A tryptophan on a helix marks this site on a DAPG hydrolase family protein from Micrococcales, alongside a proline-bearing loop and a helical stretch of mixed charged and nonpolar residues. The structures and binding effects described here all come from computation, and none has been measured.

Target sequence: MFSFDEALDPRPLPRETGWERQSDGSLLVCVRTDLRGVTGKMFDWWFGSRPGTREYRWWHPLDHQSSSWTGGERGAVVGSTHVIIEDMTELKGLPLRVQFVEPTSVLSADAYHRAVADGNVSVAIAGRTADGHDGAVDEDGNLLGGRMLHLGRDTEWGMVLRSRFLIGSDLAETHSPTEIEKLIDEGIGPNLVQHCYEEFTYLSRVLPAIYAAESGAHLTRIW

Starting minibinder: MDKKLEKELKELREQGFTLVYEEDYIVKRNKTISRYRALLMANEKGARYILYDVDKDELDVLR

Co-folded model of the target and the binder:
């Protein structure tokens, strides 16, 4: 049985990257990306900076189409919603929302806090995901669809990033496994794996320069 | 083939910006390759972010 907690283990996992249909009909997608030169602090800063369309295009110049933000405050990730249109490799023009939430919404609090204390987690970005730019909300304002986690661990060379997506999992309360399988095509698996790997590979190349330019006390030439 | 990029860089240099970082993207999809260049131009007060579509000779998004 899948658990987001498995990402907390600093040791290699049997499956770092891949996809798998779950018994409830949801689709699990896992992607490991090694971000050389990036720290969890930079990674957290990136999401808190609320990248608009221009910065979003630097993240993935082919797949990322538009980006806006609602809710929350600049500098804080939790409570904000990222409203995007993106391709996922061969899947084109997908409208999506990611509502950022506390990491403990998908991670066991004790396991998460212990992993942070042990130095095995340097950043955690958790979210609720939904297709489309409207609807799909419960009475408390939470998006209904899927769950995601980006978990980073600093190393001497950069950061190991484990991205986990559980697509359609929120629908299990109101849909049969067969219904969810029809809504969530398994072809999303390989397409999201490639898209996610590419976007964080590209981000790792540009983020240190962006961070230095935007977060420092003054700009200096680095070359 | 990169005339639009050269023009934009010339205009930014005239405003006191210098190139401080650049990155090449090569994105492969089935039968196509898309090529982009990201350039970070800066002076003492700010930065400009250039994304250039190499294949189309077009500036994509500017900051």
């Amino acid at each position: 049985m899948f658990s987001f907690d498995e990402a907390l283990d600093p040791r290699p996992l049997p499956r770092e990257t891949g996809w798998e249909r779950q018994s409830d009909g949801s689709l699990l997608v896992c992607v490991r990306t090694d971000l050389r030169g990036v720290t969890g602090k930079m990674f957290d800063w990136w999401f808190g900076s609320r990248p608009g369309t221009r910065e979003y295009r630097w993240w993935h110049p082919l797949d990322h189409q538009s980006s806006s933000w609602t809710g929350g405050e600049r500098g804080a990730v939790v409570g904000s919603t990222h409203v995007i249109i993106e391709d996922m490799t061969e899947l084109k023009g997908l409208p999506l929302r990611v509502q950022f939430v506390e990491p403990t919404s998908v991670l066991s609090a004790d396991a998460y806090h212990r992993a942070v204390a042990d130095g095995n987690v340097s950043v955690a970005i958790a979210g609720r995901t939904a297709d489309g730019h409207d609807g799909a909300v419960d009475e408390d304002g939470n998006l209904l669809g899927g769950r995601m986690l980006h978990l980073g661990r600093d190393t001497e060379w950069g950061m190991v990033l484990r991205s986990r997506f559980l697509i359609g999992s929120d629908l299990a309360e109101t849909h049969s496994p067969t219904e969810i399988e029809k809504l969530i095509d398994e072809g999303i698996g390989p397409n999201l794996v490639q898209h996610c790997y590419e976007e964080f590979t590209y981000l790792s190349r540009v983020l240190p320069a962006i961070y230095a330019a935007e977060s420092g006390a003054h700009l200096t030439r680095i070359w | 083939m990169d005339k639009k990029l050269e023009k934009e860089l010339k205009e930014l240099r005239e405003q006191g910006f210098t190139l401080v970082y650049e990155e090449d993207y090569i994105v492969k999809r089935n039968k196509t390759i898309s090529r982009y260049r990201a350039l970070l131009m800066a002076n003492e007060k700010g930065a400009r972010y250039i994304l250039y579509d190499v294949d189309k000779d077009e500036l994509d998004v500017l900051r």

Each candidate carries mutations made on the template, the best binder so far, and is compared with it.

What does R29H/D60A/V61Q do? Binder R29, on strand 1, forms salt bridges with target D63 and E198. On strand 4, D60 pairs with target R57 and V61 grazes target R54.

Prediction: Affinity falls sharply, and no reliable pose emerges. Shorter, mostly neutral histidine and uncharged alanine would give up those salt bridges, a plausible cause.

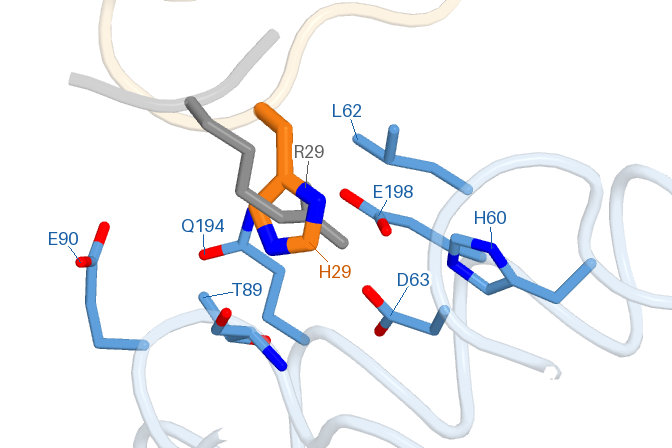
R29H near target D63, T89 and E198, with the old side chain gray, the new one orange and target residues blue. The close-ups each come from a single predicted structure, whose polar contacts are dashed; the text goes by what most predictions agree on, which may be fewer bonds.

How does Y25F/I50G/L62R fare? Binder Y25, on strand 1, hydrogen-bonds to the backbone of target W58 and lies against P61 and Y202. Binder I50 (strand 3) and L62 (strand 4) only brush target W58 and R54, respectively.

Prediction: The binder cannot be placed with confidence, and predicted affinity falls steeply. Phenylalanine lacks the hydrogen-bonding hydroxyl, and glycine may weaken the sheet.

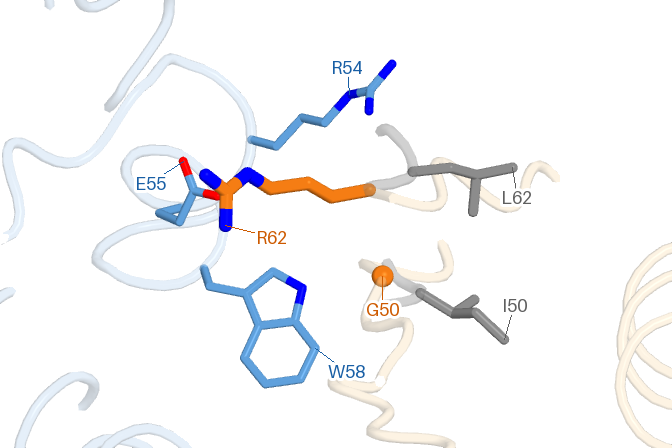
L62R and I50G laid onto the template's pose, near target R54, E55 and W58.

What follows from E23D/Y25R/L62A? Binder E23, on strand 1, rests on target R205 and V206, Y25 meets target W58, P61 and Y202, and binder L62 skims target R54.

Prediction: A large fall in predicted affinity, with no dependable pose. Arginine may be a poor substitute for a ring on this largely nonpolar patch.

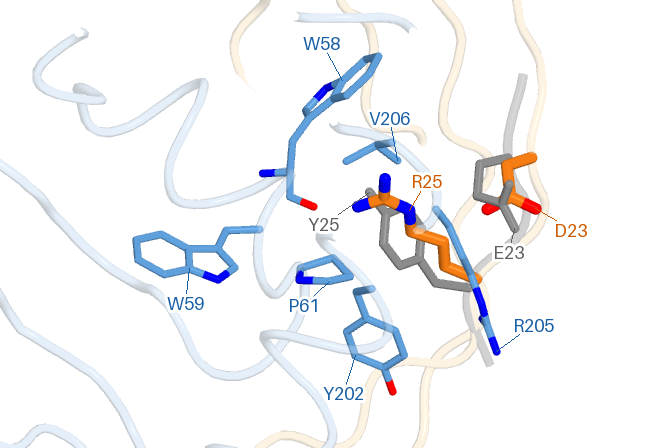
Y25R and E23D laid onto the template's pose, near target W58, Y202 and R205.

What about S34H/Y49F/L51F? Binder S34, on strand 2, touches target L62. On strand 3, Y49 contacts target W58 and I210 and hydrogen-bonds to E214, while L51 meets target R57, W58 and P61.

Prediction: Affinity rises, and this becomes the template. H34 stays on target L62. F49 gives up the hydrogen bond, and both new phenylalanines sit against target W58 and V206, with F49 also covering A209 and I210. Binder Y25 loses its backbone bond and settles on target R205 and V206. Fuller nonpolar packing may explain the gain, though no mutation is tested alone.

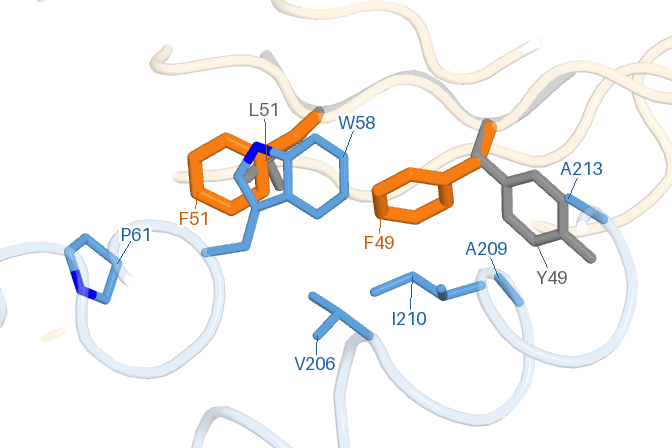
Y49F and L51F near target W58, V206 and I210, with the old binder laid onto the new pose.

Where does Y25E/I26V/Y36N lead? Binder Y25 now lies on target R205 and V206, neighboring I26 grazes target Y202, and Y36, on strand 2, covers target P61.

Prediction: Affinity falls a long way, leaving no trustworthy pose. Replacing rings with smaller polar groups probably strips cover from the valine and proline.

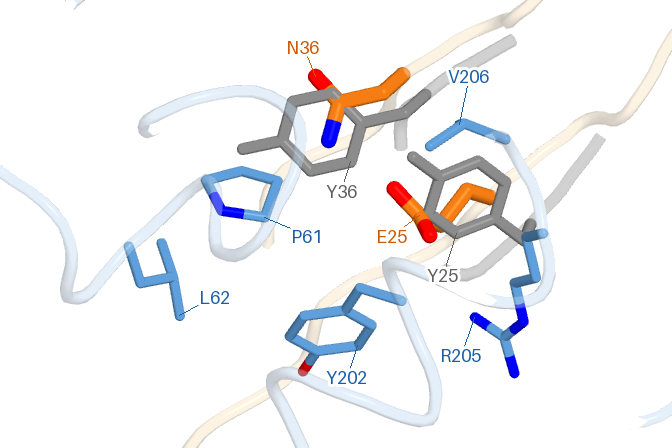
Y25E and Y36N near target P61, R205 and V206.

What is the effect of Y21M/E23S/Y36F? Binder Y21, on strand 1, touches target A209, E23 now forms a salt bridge with target R205, and Y36 rests on target P61.

Prediction: The predicted affinity rises, making this the template. M21 reaches target P208, A209 and I222, while F36 stays on P61. S23 hydrogen-bonds to both the side chain and backbone of target R205, and the backbone of binder D24 bonds to that arginine too. Flexible methionine and small serine may let the strand fit closer, but their shares cannot be separated.

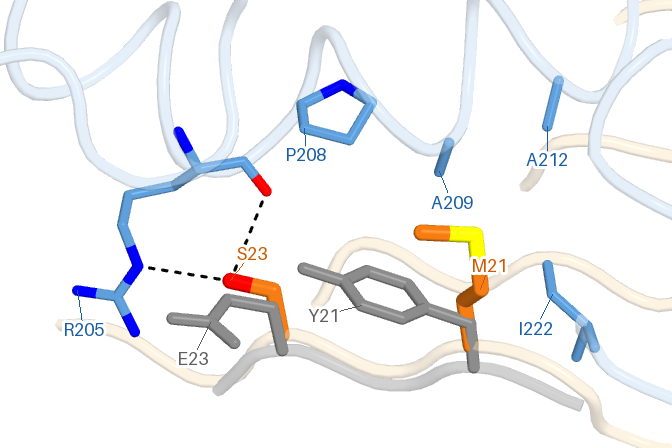
Y21M and E23S near target R205, P208, A209 and I222.

How does D24A/Y25W/K28Y compare? Along strand 1, D24 bonds through its backbone to target R205, Y25 lies on target R205 and V206, and K28 brushes target E198 and Y202.

Prediction: Affinity holds about level, and the template stays. A24 keeps the backbone bond, which needs no particular side chain. W25 adds target Y202, but binder S23 loses a hydrogen bond and Y28 finds no lasting partner. Gains and losses may cancel.

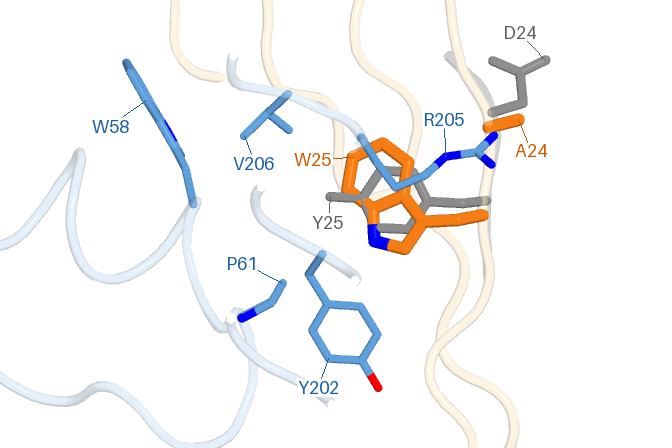
Y25W and D24A near target Y202, R205 and V206.

What happens with D24G/V27P/F51I? Binder D24 makes that backbone bond, V27 on the same strand touches target L62 and Y202, and F51 meets target W58 and V206.

Prediction: No convincing pose remains, and predicted affinity falls heavily. Glycine loosens a strand and proline disrupts its hydrogen bonding, so strand 1 may deform. Losing the ring at 51 could add to the cost.

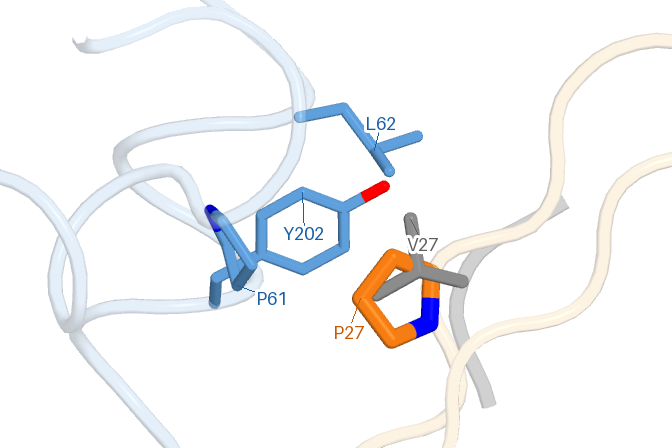
V27P near target P61, L62 and Y202.

What comes of K28Y/R29F/R63L? Binder K28 skims target E198 and Y202. R29 pairs with target D63 and E198 and hydrogen-bonds to the T89 backbone. Binder R63, in a loop, has no lasting contact.

Prediction: Affinity falls markedly, and the pose is uncertain. K28Y was tolerated in an earlier combination, so suspicion rests mainly on phenylalanine at 29, which cannot pair with acids.

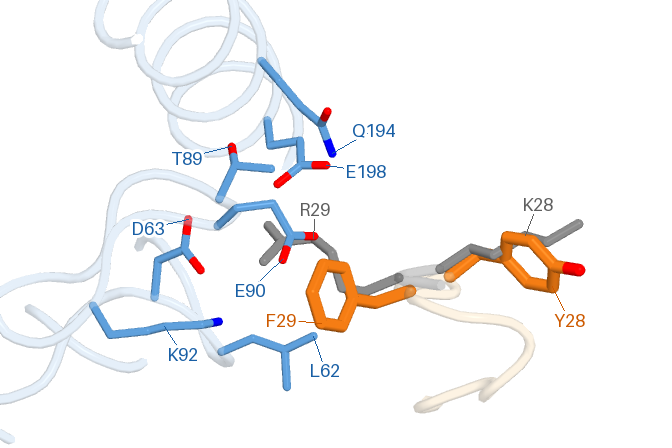
R29F and K28Y near target D63, T89 and E198.

How does M21I/S23D/A38G turn out? Binder M21 spans target P208, A209 and I222, S23 hydrogen-bonds to target R205, and A38, on strand 2, touches target V206.

Prediction: There is a steep fall in predicted affinity. I21 retains only target A209, and G38 hardly reaches V206. D23 trades the hydrogen bonds for a salt bridge with target R205, which apparently cannot offset the thinner packing.

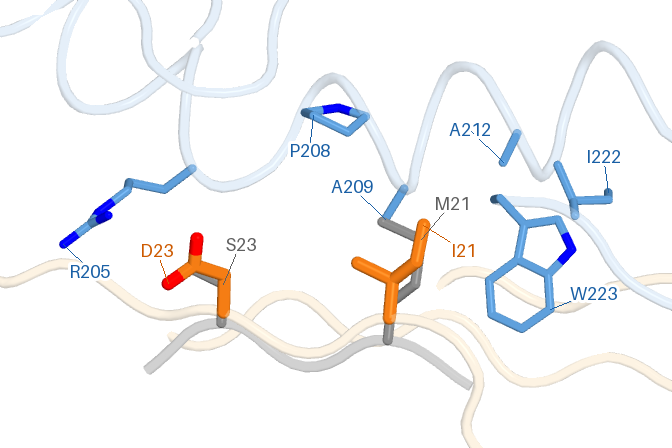
M21I and S23D near target R205, P208, A209 and I222.

What does T18V/V20A/F49K bring? On strand 1, T18 has no regular partner and V20 touches target I222 and W223. Binder F49 lies on target W58, A209 and I210.

Prediction: Affinity is essentially unchanged, so the template is kept. Neither V18 nor A20 holds a contact, and S23 loses its hydrogen bonds. K49 still lies along target W58 and I210 and gains a salt bridge with E214, which may compensate.

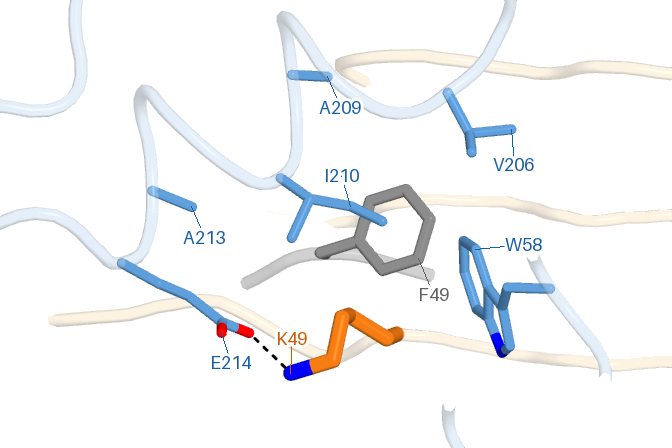
F49K near target W58, I210 and E214.

And V20I/F36V/L40R? Binder V20 meets target I222 and W223, F36 covers target P61, and L40, on strand 2, touches target A213.

Prediction: The pose shifts and predicted affinity falls considerably. I20 loses contact, while V36 and R40 keep the same partners. The contacts alone explain little, though less cover on the proline and a charge beside the alanine could both hurt.

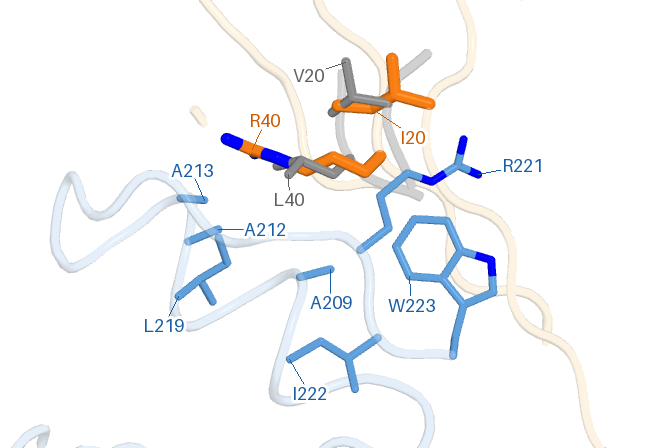
L40R and V20I near target A213, I222 and W223.

How does Y25M/R29E/F36Y perform? Binder Y25 rests on target R205 and V206, R29 engages target D63, E198 and T89, and F36 lies on target P61.

Prediction: Affinity falls far below the template's. M25 touches target P61, Y202 and R205, and Y36 keeps P61. E29 contacts only target L62, its salt bridges gone. Placing an acid near other acids is the likeliest cause.

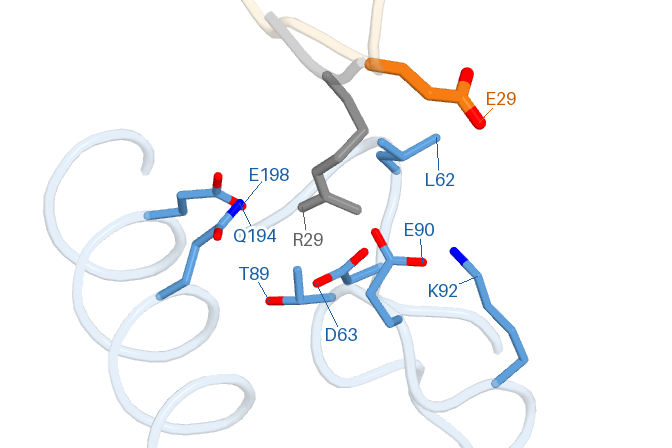
R29E near target L62, D63 and E198.

What results from Y25W/A42V/F49V? Binder Y25 touches target R205 and V206, A42 on strand 2 grazes target W223, and F49 contacts target W58, A209 and I210.

Prediction: Here predicted affinity falls. W25 lies on target Y202 and R205, V42 has no steady partner, and V49 no longer reaches target W58. Since Y25W was tolerated before and lysine at 49 kept the tryptophan contact, valine's short reach is a reasonable suspect.

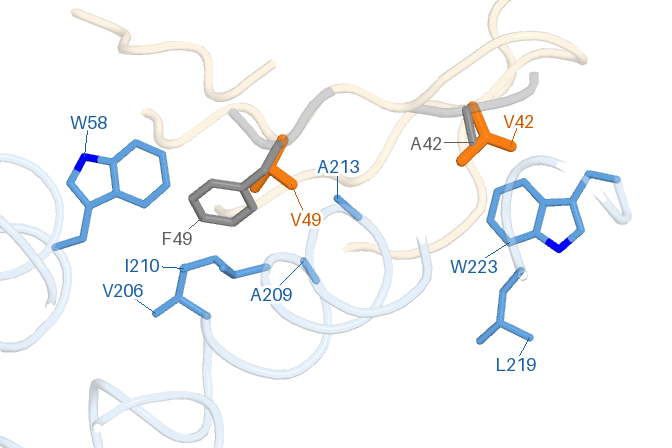
F49V and A42V near target W58, I210 and W223.

Where does L40M/A42I/R63E leave the binder? L40 touches target A213, A42 brushes target W223, and binder R63 has no lasting contact.

Prediction: Affinity falls greatly, with no credible pose. These sparse contacts do not explain why, although isoleucine might crowd the space at 42.

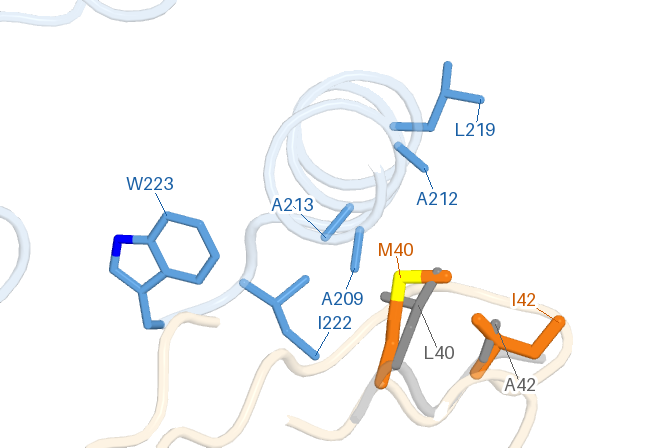
L40M and A42I near target A213, I222 and W223.

What does V27R/R29K/A47V change? Binder V27 lies on target L62 and Y202, R29 pairs with target D63 and E198, and A47, on strand 3, touches target A213.

Prediction: Affinity falls as the pose moves. R27 takes over the salt bridges, close to positive target K92, while K29 pairs with target E90 and V47 meets target W58. Binder M21 loses target P208 and A209, so the new charge pairs may come at the expense of packing.

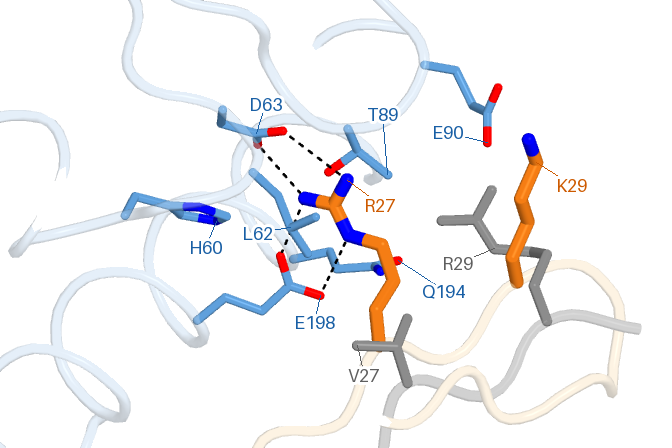
R29K and V27R near target D63, E90 and E198, with the old binder laid onto the new pose.

The best design carries S34H/Y49F/L51F and Y21M/E23S/Y36F. Its modelled interface is confident, and its predicted affinity is far above that of the starting binder.

Final sequence: MDKKLEKELKELREQGFTLVMESDYIVKRNKTIHRFRALLMANEKGARFIFYDVDKDELDVLR

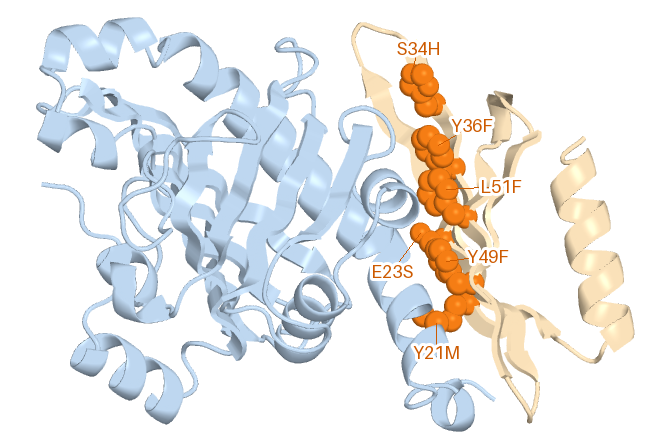
The final complex, with the target pale blue, the binder pale orange and side chains that differ from the start as orange spheres.

What does this target want? With the caution that mutations always came in groups, the predictions favor nonpolar cover over target W58, V206, A209 and I210, supplied by binder F49 and F51. Lysine at 49 appears tolerable, perhaps because it also reaches target E214. They favor aromatic rings at binder 25 and 36, methionine at 21 against target P208 and I222, and valine at 27 against target L62 and Y202.

On the polar side, they favor serine at binder 23 beside target R205, and arginine at 29 facing target D63 and E198. Every candidate that replaces this arginine loses predicted affinity. The predictions also argue against glycine or proline in the strands, charges at 25, smaller side chains at 36, and extra salt bridges gained by sacrificing packing.